Client: My target is venom protein 59.1 from Lychas mucronatus: EQECNCDKSCEPVKDCTFGTAMDKCGCCEVCAVGIGHFCGKFFNNAVCAEGLKCAKLGEGADGEALEICLRA

The starting antibody Fv is: VH: QVQLQESGPGLVKPSQTLSLTCSFSGFSLSTSEDTSGWIRQPSGKGLEWLAHILYKDLKGYNPSLKSRLTISKDTSKNQVSLKITSVTAADTAVYFCAHGQNYLLTFEYWGQGTLVTVSS VL: DIQMTQSTSSLSASVGDRVTITCRASQSINEKLNWYQQKPGKAVKLLIYYADNLESGVPSRFSGSGSGTDYTLTISSLQQEDFATYFCQQFNLNSSTFGQGTKLEIK

Structure prediction before any mutation:
């Protein structure tokens, strides 16, 4: 778990194929990822597009939770 | 543009090891977001999933065949392979390789299949 | 582990009919299910992924639905080219299972 810090400026987002979402900390708008894409902690905290949830499929060899975006 | 081609022995004798290779063209194999798999179909029967390989070489095997199966990926050759040990007549089938690039654990592209017959 | 049952092995229908093909899992699979079409001499074709998402290039007359253990593939107005065998596939990270298939034949 990393500390949230909203004091830094956000990188602009543009041409987001699957729309935008707020990052994990709620600080910056980021491009969302679409259905079937990896998401969550072990994938740079990628956030699923509107209408999707980041669902656990299982664990990798290192114990990491492997998650993809599925319909909510 | 993406094409998958199975290559196998055609005829294998009982107790031998069946080796199959799937060659990819039109894109390069990846270890992060794709899934490759092997599925077989005995004559007149349904599809039977055998194995898949995905992210960080995570592998899944059909539980009823698990001790006999080995799936592997060689990204330098753009190939995925399957070995089945100790074959019997029950292993006679058309063998397909399949691949998904956009949706994990989904097979978007399939080869045409290669027939393997296990016979004395 | 997970059994996938397509209780109807063969189904007869006419062009223009609405056709529903069902698939039942032995336990809840949380929409981790795909549908495929197989025709002789043709590569197997993905139709629906993750229970209800239409694959690119697949006609809109195809749709998927369901949750928990019960899933359906629907063809809203059957066309000549839709006569084929249809398979469901459930998946998990470590394993996958196909249903037995439902062959759709011309009445």
């Amino acid at each position: 778990e990393q500390e949230c810090n909203c004091d830094k400026s956000c990188e602009p987002v543009k041409d987001c194929t699957f729309g935008t979402a707020m990052d994990k900390c709620g600080c910056c708008e980021v491009c969302a990822v679409g259905i079937g894409h990896f998401c969550g902690k072990f994938f740079n905290n990628a956030v699923c597009a509107e209408g999707l949830k980041c669902a656990k499929l299982g664990e990798g060899a290192d114990g990491e939770a492997l998650e993809i975006c599925l319909r909510a | 543009q993406v094409q998958l081609q199975e290559s196998g022995p055609g005829l294998v004798k009982p107790s031998q090891t069946l080796s199959l290779t799937c060659s990819f063209s039109g894109f390069s194999l990846s270890t992060s977001e794709d899934t490759s798999g092997w599925i077989r179909q005995p004559s007149g029967k349904g599809l039977e999933w055998l194995a898949h390989i995905l992210y960080k070489d995570l592998k899944g095997y059909n539980p009823s065949l698990k001790s006999r199966l080995t799936i592997s990926k060689d990204t330098s050759k753009n190939q995925v392979s399957l070995k089945i040990t100790s074959v019997t007549a029950a292993d006679t089938a058309v063998y397909f390789c399949a691949h998904g690039q956009n949706y994990l654990l989904t097979f978007e592209y399939w080869g045409q299949g290669t027939l393997v017959t296990v016979s004395s | 582990d997970i059994q996938m049952t397509q209780s109807t092995s063969s189904l007869s229908a006419s062009v223009g009919d609405r056709v529903t093909i069902t698939c039942r899992a032995s336990q809840s699979i949380n929409e981790k299910l795909n549908w495929y079409q197989q025709k002789p001499g043709k590569a197997v074709k993905l139709l629906i992924y993750y229970a209800d998402n239409l694959e690119s290039g697949v006609p809109s007359r195809f749709s998927g639905s369901g949750s928990g253990t019960d899933y359906t593939l629907t063809i809203s107005s059957l066309q000549q080219e839709d006569f084929a065998t249809y398979f469901c596939q459930q998946f998990n990270l470590n394993s996958s299972t196909f249903g037995q298939g439902t062959k759709l034949e011309i009445k």

How does it sit?

Consultant: VH Y55 lies against target F38, F43 and L66, while VH K56 pairs with target D62 and E64. In CDR-H3, VH Y103 meets target I35 and VH L104 meets target F38. VL Y50 covers target I35, G36 and L70, and VL D52 pairs with target R71. Numbering is sequential along each chain. All structures and binding effects here are computed, not measured.

Client: Does VH K56H leave the target bound more firmly?

Consultant: No, probably less firmly, as predicted. This CDR-H2 lysine forms salt bridges with target D62 and E64, which a mostly neutral histidine would struggle to replace. The design has no reliable pose, so that explanation is tentative.

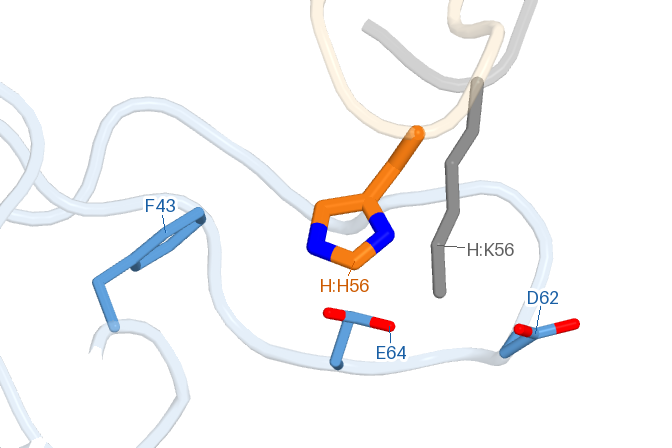
VH K56H near target F43, D62 and E64, with the old side chain gray, the new one orange and target residues blue. These views use one predicted model apiece and draw its polar contacts as dashes; some don't hold up in repeat predictions, and the text doesn't count them.

Client: Is VH L105M likely to reinforce the interaction?

Consultant: No, the prediction leaves it about as is. The CDR-H3 leucine only grazes target L57, and methionine finds no lasting partner. The pose shifts, rearranging contacts around target F38 without evident benefit.

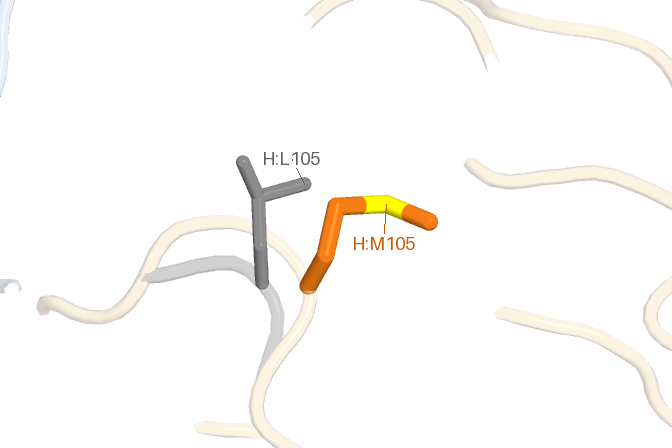
VH L105M, with the old binder laid onto the new pose.

Client: What is expected of VH K56N with VL L93V?

Consultant: Decline, probably. Asparagine removes the charge facing target D62 and E64, and valine shortens a CDR-L3 residue resting on target L57, G58, E59 and L66. The new pose is uncertain, and neither swap can be blamed alone.

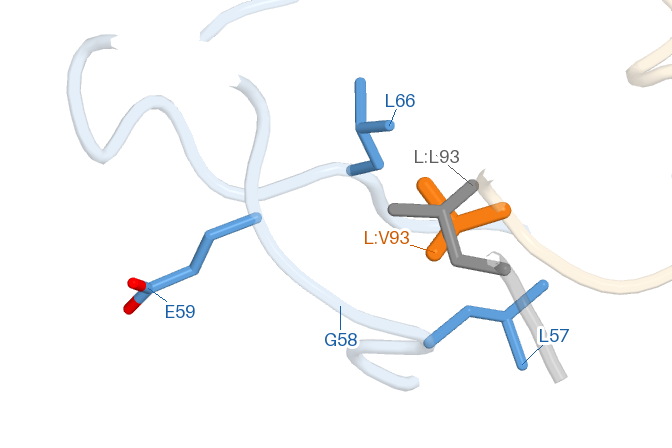
VL L93V near target L57, G58, E59 and L66.

Client: Would VH T35V/Y55F give a firmer hold?

Consultant: No, the modelled hold is about as firm. VH 35, in CDR-H1, has no stable contact either way. VH F55 keeps the packing on target F38, F43 and L66, suggesting that the tyrosine hydroxyl is dispensable here.

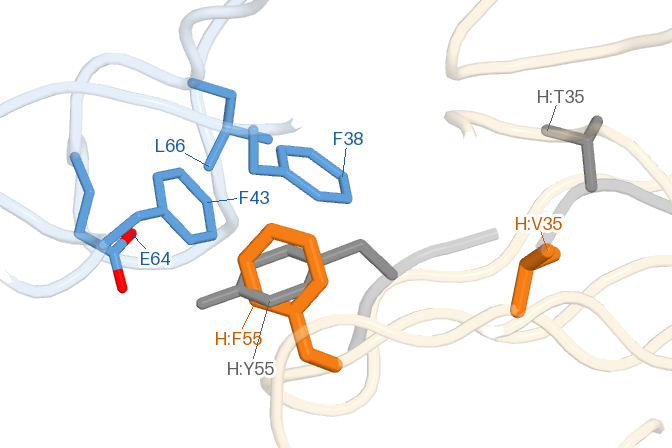
VH T35V/Y55F with target F38, F43, E64 and L66.

Client: Might VL K32F/L93H strengthen the interaction?

Consultant: No, predicted strength is about unchanged. In CDR-L1, lysine only brushes target L57 and L70, whereas phenylalanine packs against both, plus target A55, K56 and I68. Histidine keeps the leucine's partners and hydrogen-bonds to the target E59 backbone. VL D52 loses its salt bridge to target R71, possibly offsetting these gains.

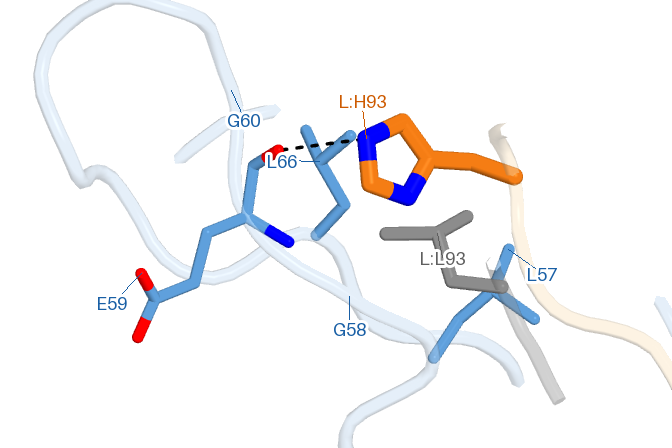
VL L93H near target L57, G58, E59, G60 and L66.

Client: What is the predicted effect of VH L58V?

Consultant: None. This CDR-H2 leucine touches target G60, A61 and L66, while the shorter valine keeps only L66. The lost contacts may matter little, or be balanced by new ones such as VH K56 against target F42.

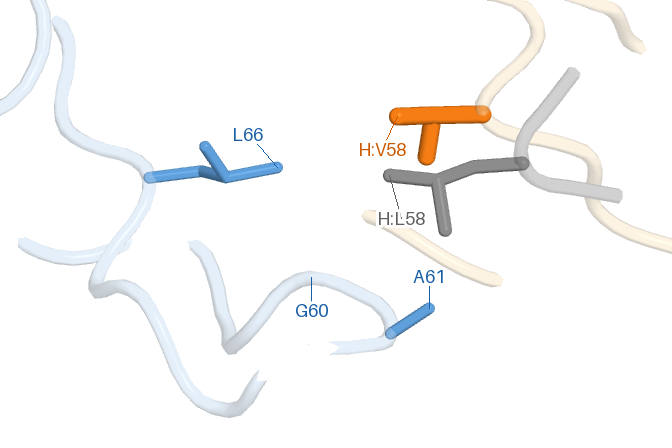
VH L58V near target G60, A61 and L66.

Client: I'm curious whether VH Y103I/L104A holds the target more firmly.

Consultant: Yes, far more firmly by prediction, and this design becomes the parent sequence. VH 103 moves its packing from target I35 to G36. VH A104 still touches target F38 and gains a backbone-to-backbone hydrogen bond with target G36, while VL E31 gains a salt bridge to target R71. Smaller side chains may let the loop settle closer, though the swaps' contributions cannot be separated.

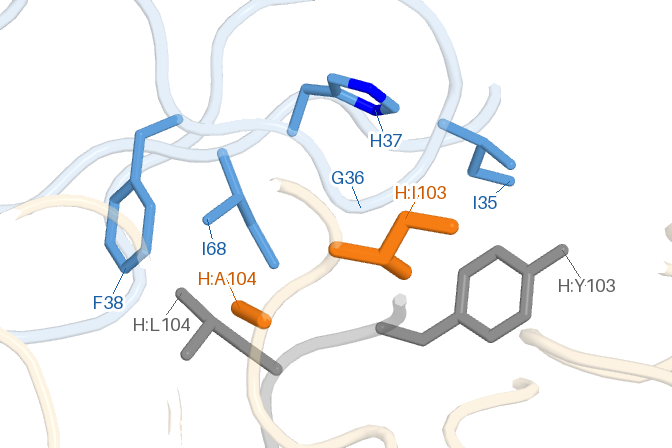
VH Y103I/L104A near target I35, G36, H37, F38 and I68.

Client: Is binding likely to be reinforced by VH A104I with VL Y50V?

Consultant: No, it is predicted to be slightly undermined. Isoleucine keeps the backbone bond and target F38 contact, adding packing on target G36 and H37. In CDR-L2, valine retains target I35 but gives up G36, I68 and L70. Losing the ring's coverage is a plausible cause, but the bulkier VH 104 could contribute.

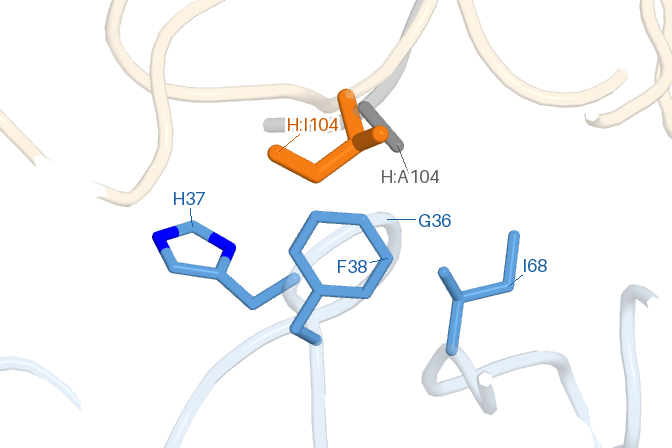
VH A104I near target G36, H37, F38 and I68.

Client: Give me a verdict on the computed effect of VH T35I/L105M.

Consultant: None. VH 35 still has no regular partner, and methionine rests on target L57 as the parent sequence's leucine does. One hydrophobic contact seems to replace another.

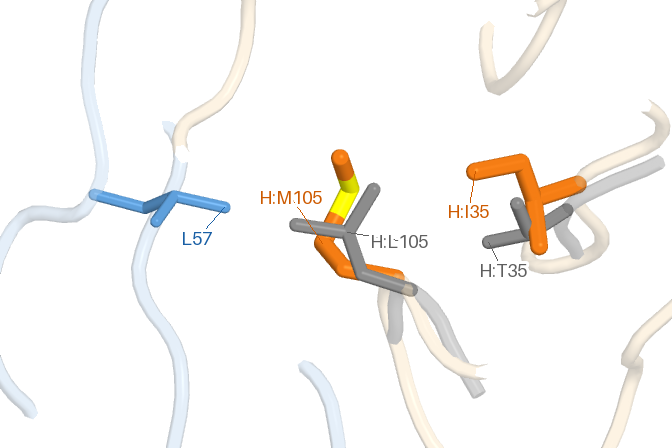
VH T35I/L105M with target L57.

Client: Does VH N102Q with VL Y49F bind more firmly?

Consultant: Yes, slightly more firmly in the model, making this the new parent sequence. The CDR-H3 amide still lies against target H37, and the VL framework ring against target I35. These unchanged contacts don't explain the gain.

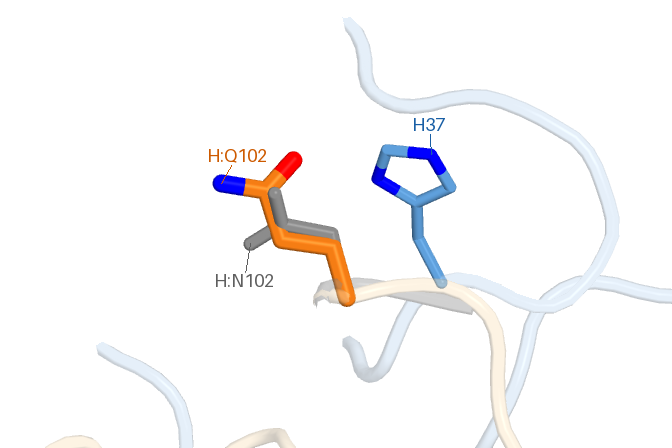
VH N102Q near target H37.

Client: Should VH L58Y with VL E31Q reinforce the interaction?

Consultant: No, it is expected to stay much as it is. Tyrosine keeps target G60 and L66, adds E59 and hydrogen-bonds to the target E64 backbone. In CDR-L1, glutamine turns the salt bridge with target R71 into a neutral hydrogen bond. Gain and loss may cancel.

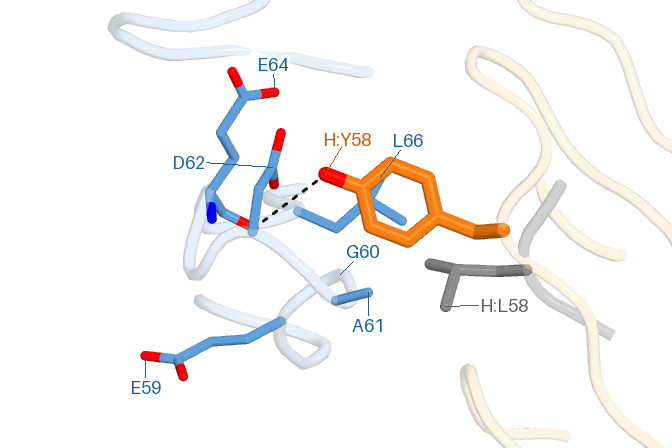
VH L58Y near target E59, G60, E64 and L66.

Client: How would you sum up VH K56H/I103H?

Consultant: A large predicted decline. VH H56 only skims target E64, where lysine made a salt bridge. VH H103 packs against target I35 and bonds to its backbone, replacing isoleucine's light touch on target I35, G36 and H37. VL E31 also loses its bridge to target R71. VH K56H alone was probably harmful, but either swap could contribute here.

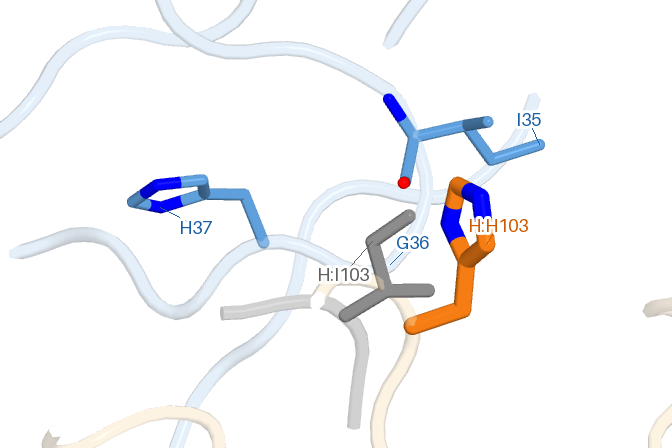
VH I103H near target I35, G36 and H37.

Client: Is the target held more firmly with VH G60A?

Consultant: No, about as firmly, by prediction. Neither residue at this CDR-H2 position engages the target consistently. VH K56 loses its bridge to target E64 without evident cost, so that bridge may not fully explain the earlier lysine results.

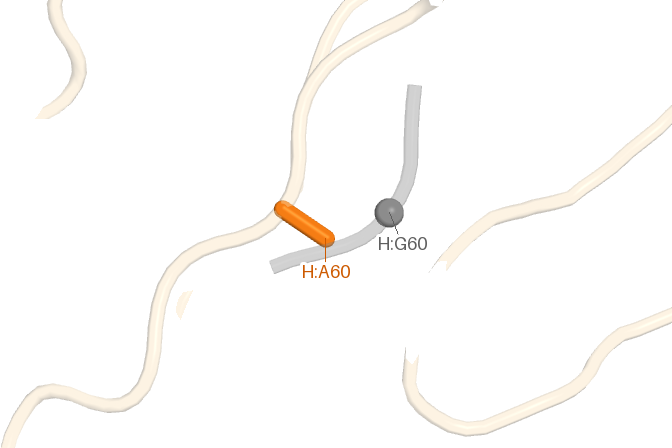
Close-up of VH G60A.

Client: Is the interaction likely to be reinforced by VH L105G?

Consultant: Yes, it is predicted to be reinforced, and this design becomes the parent sequence. Glycine gives up leucine's contact with target L57, and VL F91 now packs there. Removing the side chain may make room for that ring or let the loop relax, apparently outweighing lost CDR-H2 contacts with target E64 and L66.

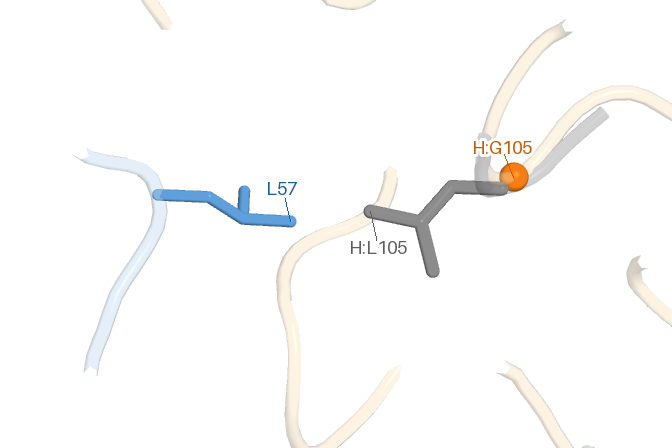
VH L105G near target L57.

Client: What is the modelled consequence of VH Q102N?

Consultant: None. Both amides lie against target H37, so their length seems unimportant. That hints that VL Y49F supplied the earlier slight gain, although the loop has since changed.

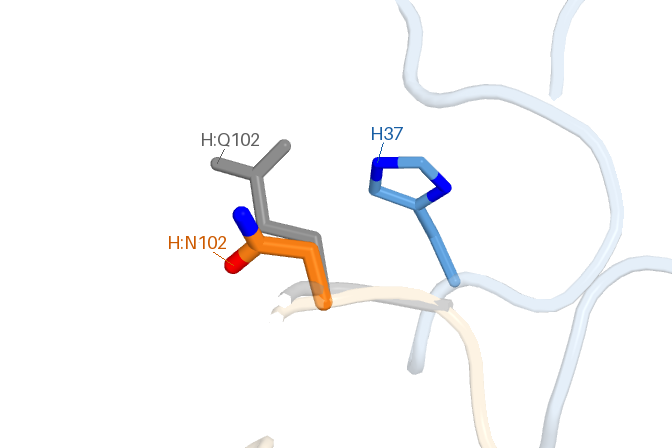
VH Q102N near target H37.

Client: Would VH I103E leave the target bound more firmly?

Consultant: No, predicted binding is about as firm. Packing moves from target G36 to H37, and VH K56 regains its bridge to target E64. VH 103 apparently need not be hydrophobic.

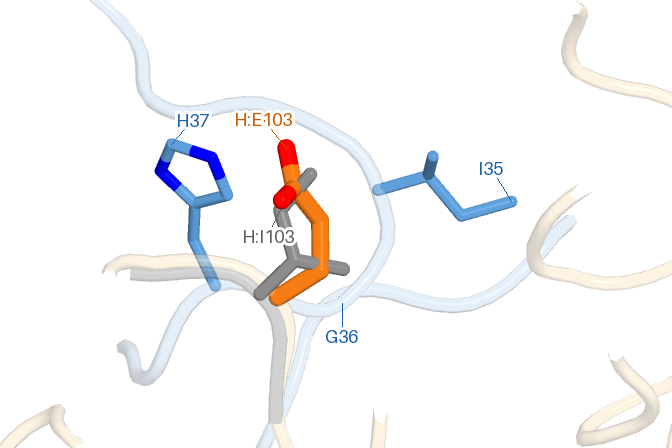
VH I103E near target I35, G36 and H37.

Client: Which design comes out best overall?

Consultant: The one carrying VH N102Q/Y103I/L104A/L105G and VL Y49F. It is predicted to bind far better than the start, with moderate confidence in its interface.

Its sequence is: VH: QVQLQESGPGLVKPSQTLSLTCSFSGFSLSTSEDTSGWIRQPSGKGLEWLAHILYKDLKGYNPSLKSRLTISKDTSKNQVSLKITSVTAADTAVYFCAHGQQIAGTFEYWGQGTLVTVSS VL: DIQMTQSTSSLSASVGDRVTITCRASQSINEKLNWYQQKPGKAVKLLIFYADNLESGVPSRFSGSGSGTDYTLTISSLQQEDFATYFCQQFNLNSSTFGQGTKLEIK

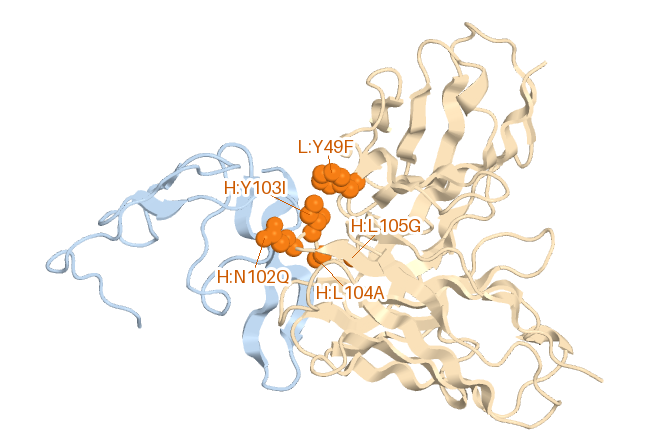
The final complex, with the target pale blue, the binder pale orange and side chains that differ from the start as orange spheres.

Client: What does this target want from a binder?

Consultant: The predictions favor a slimmer CDR-H3 against target G36, H37 and F38. That means either amide at VH 102, isoleucine or glutamate at VH 103, alanine at VH 104 with its backbone bonded to target G36, and glycine at VH 105, leaving target L57 to VL F91 and its neighbors.

Around that loop, they favor rings on hydrophobic patches: tyrosine or phenylalanine at VH 55 for target F38, F43 and L66, VL F49 for target I35, and VL Y50 for target I35, I68 and L70. Acidic VL E31 and D52 complement target R71.

They argue against histidine at VH 56, and advise caution with the tested pairs that shrink VL Y50 or VL L93 to valine. Extra contacts from larger rings at VL 32 or VH 58 bring no predicted gain in the combinations tried.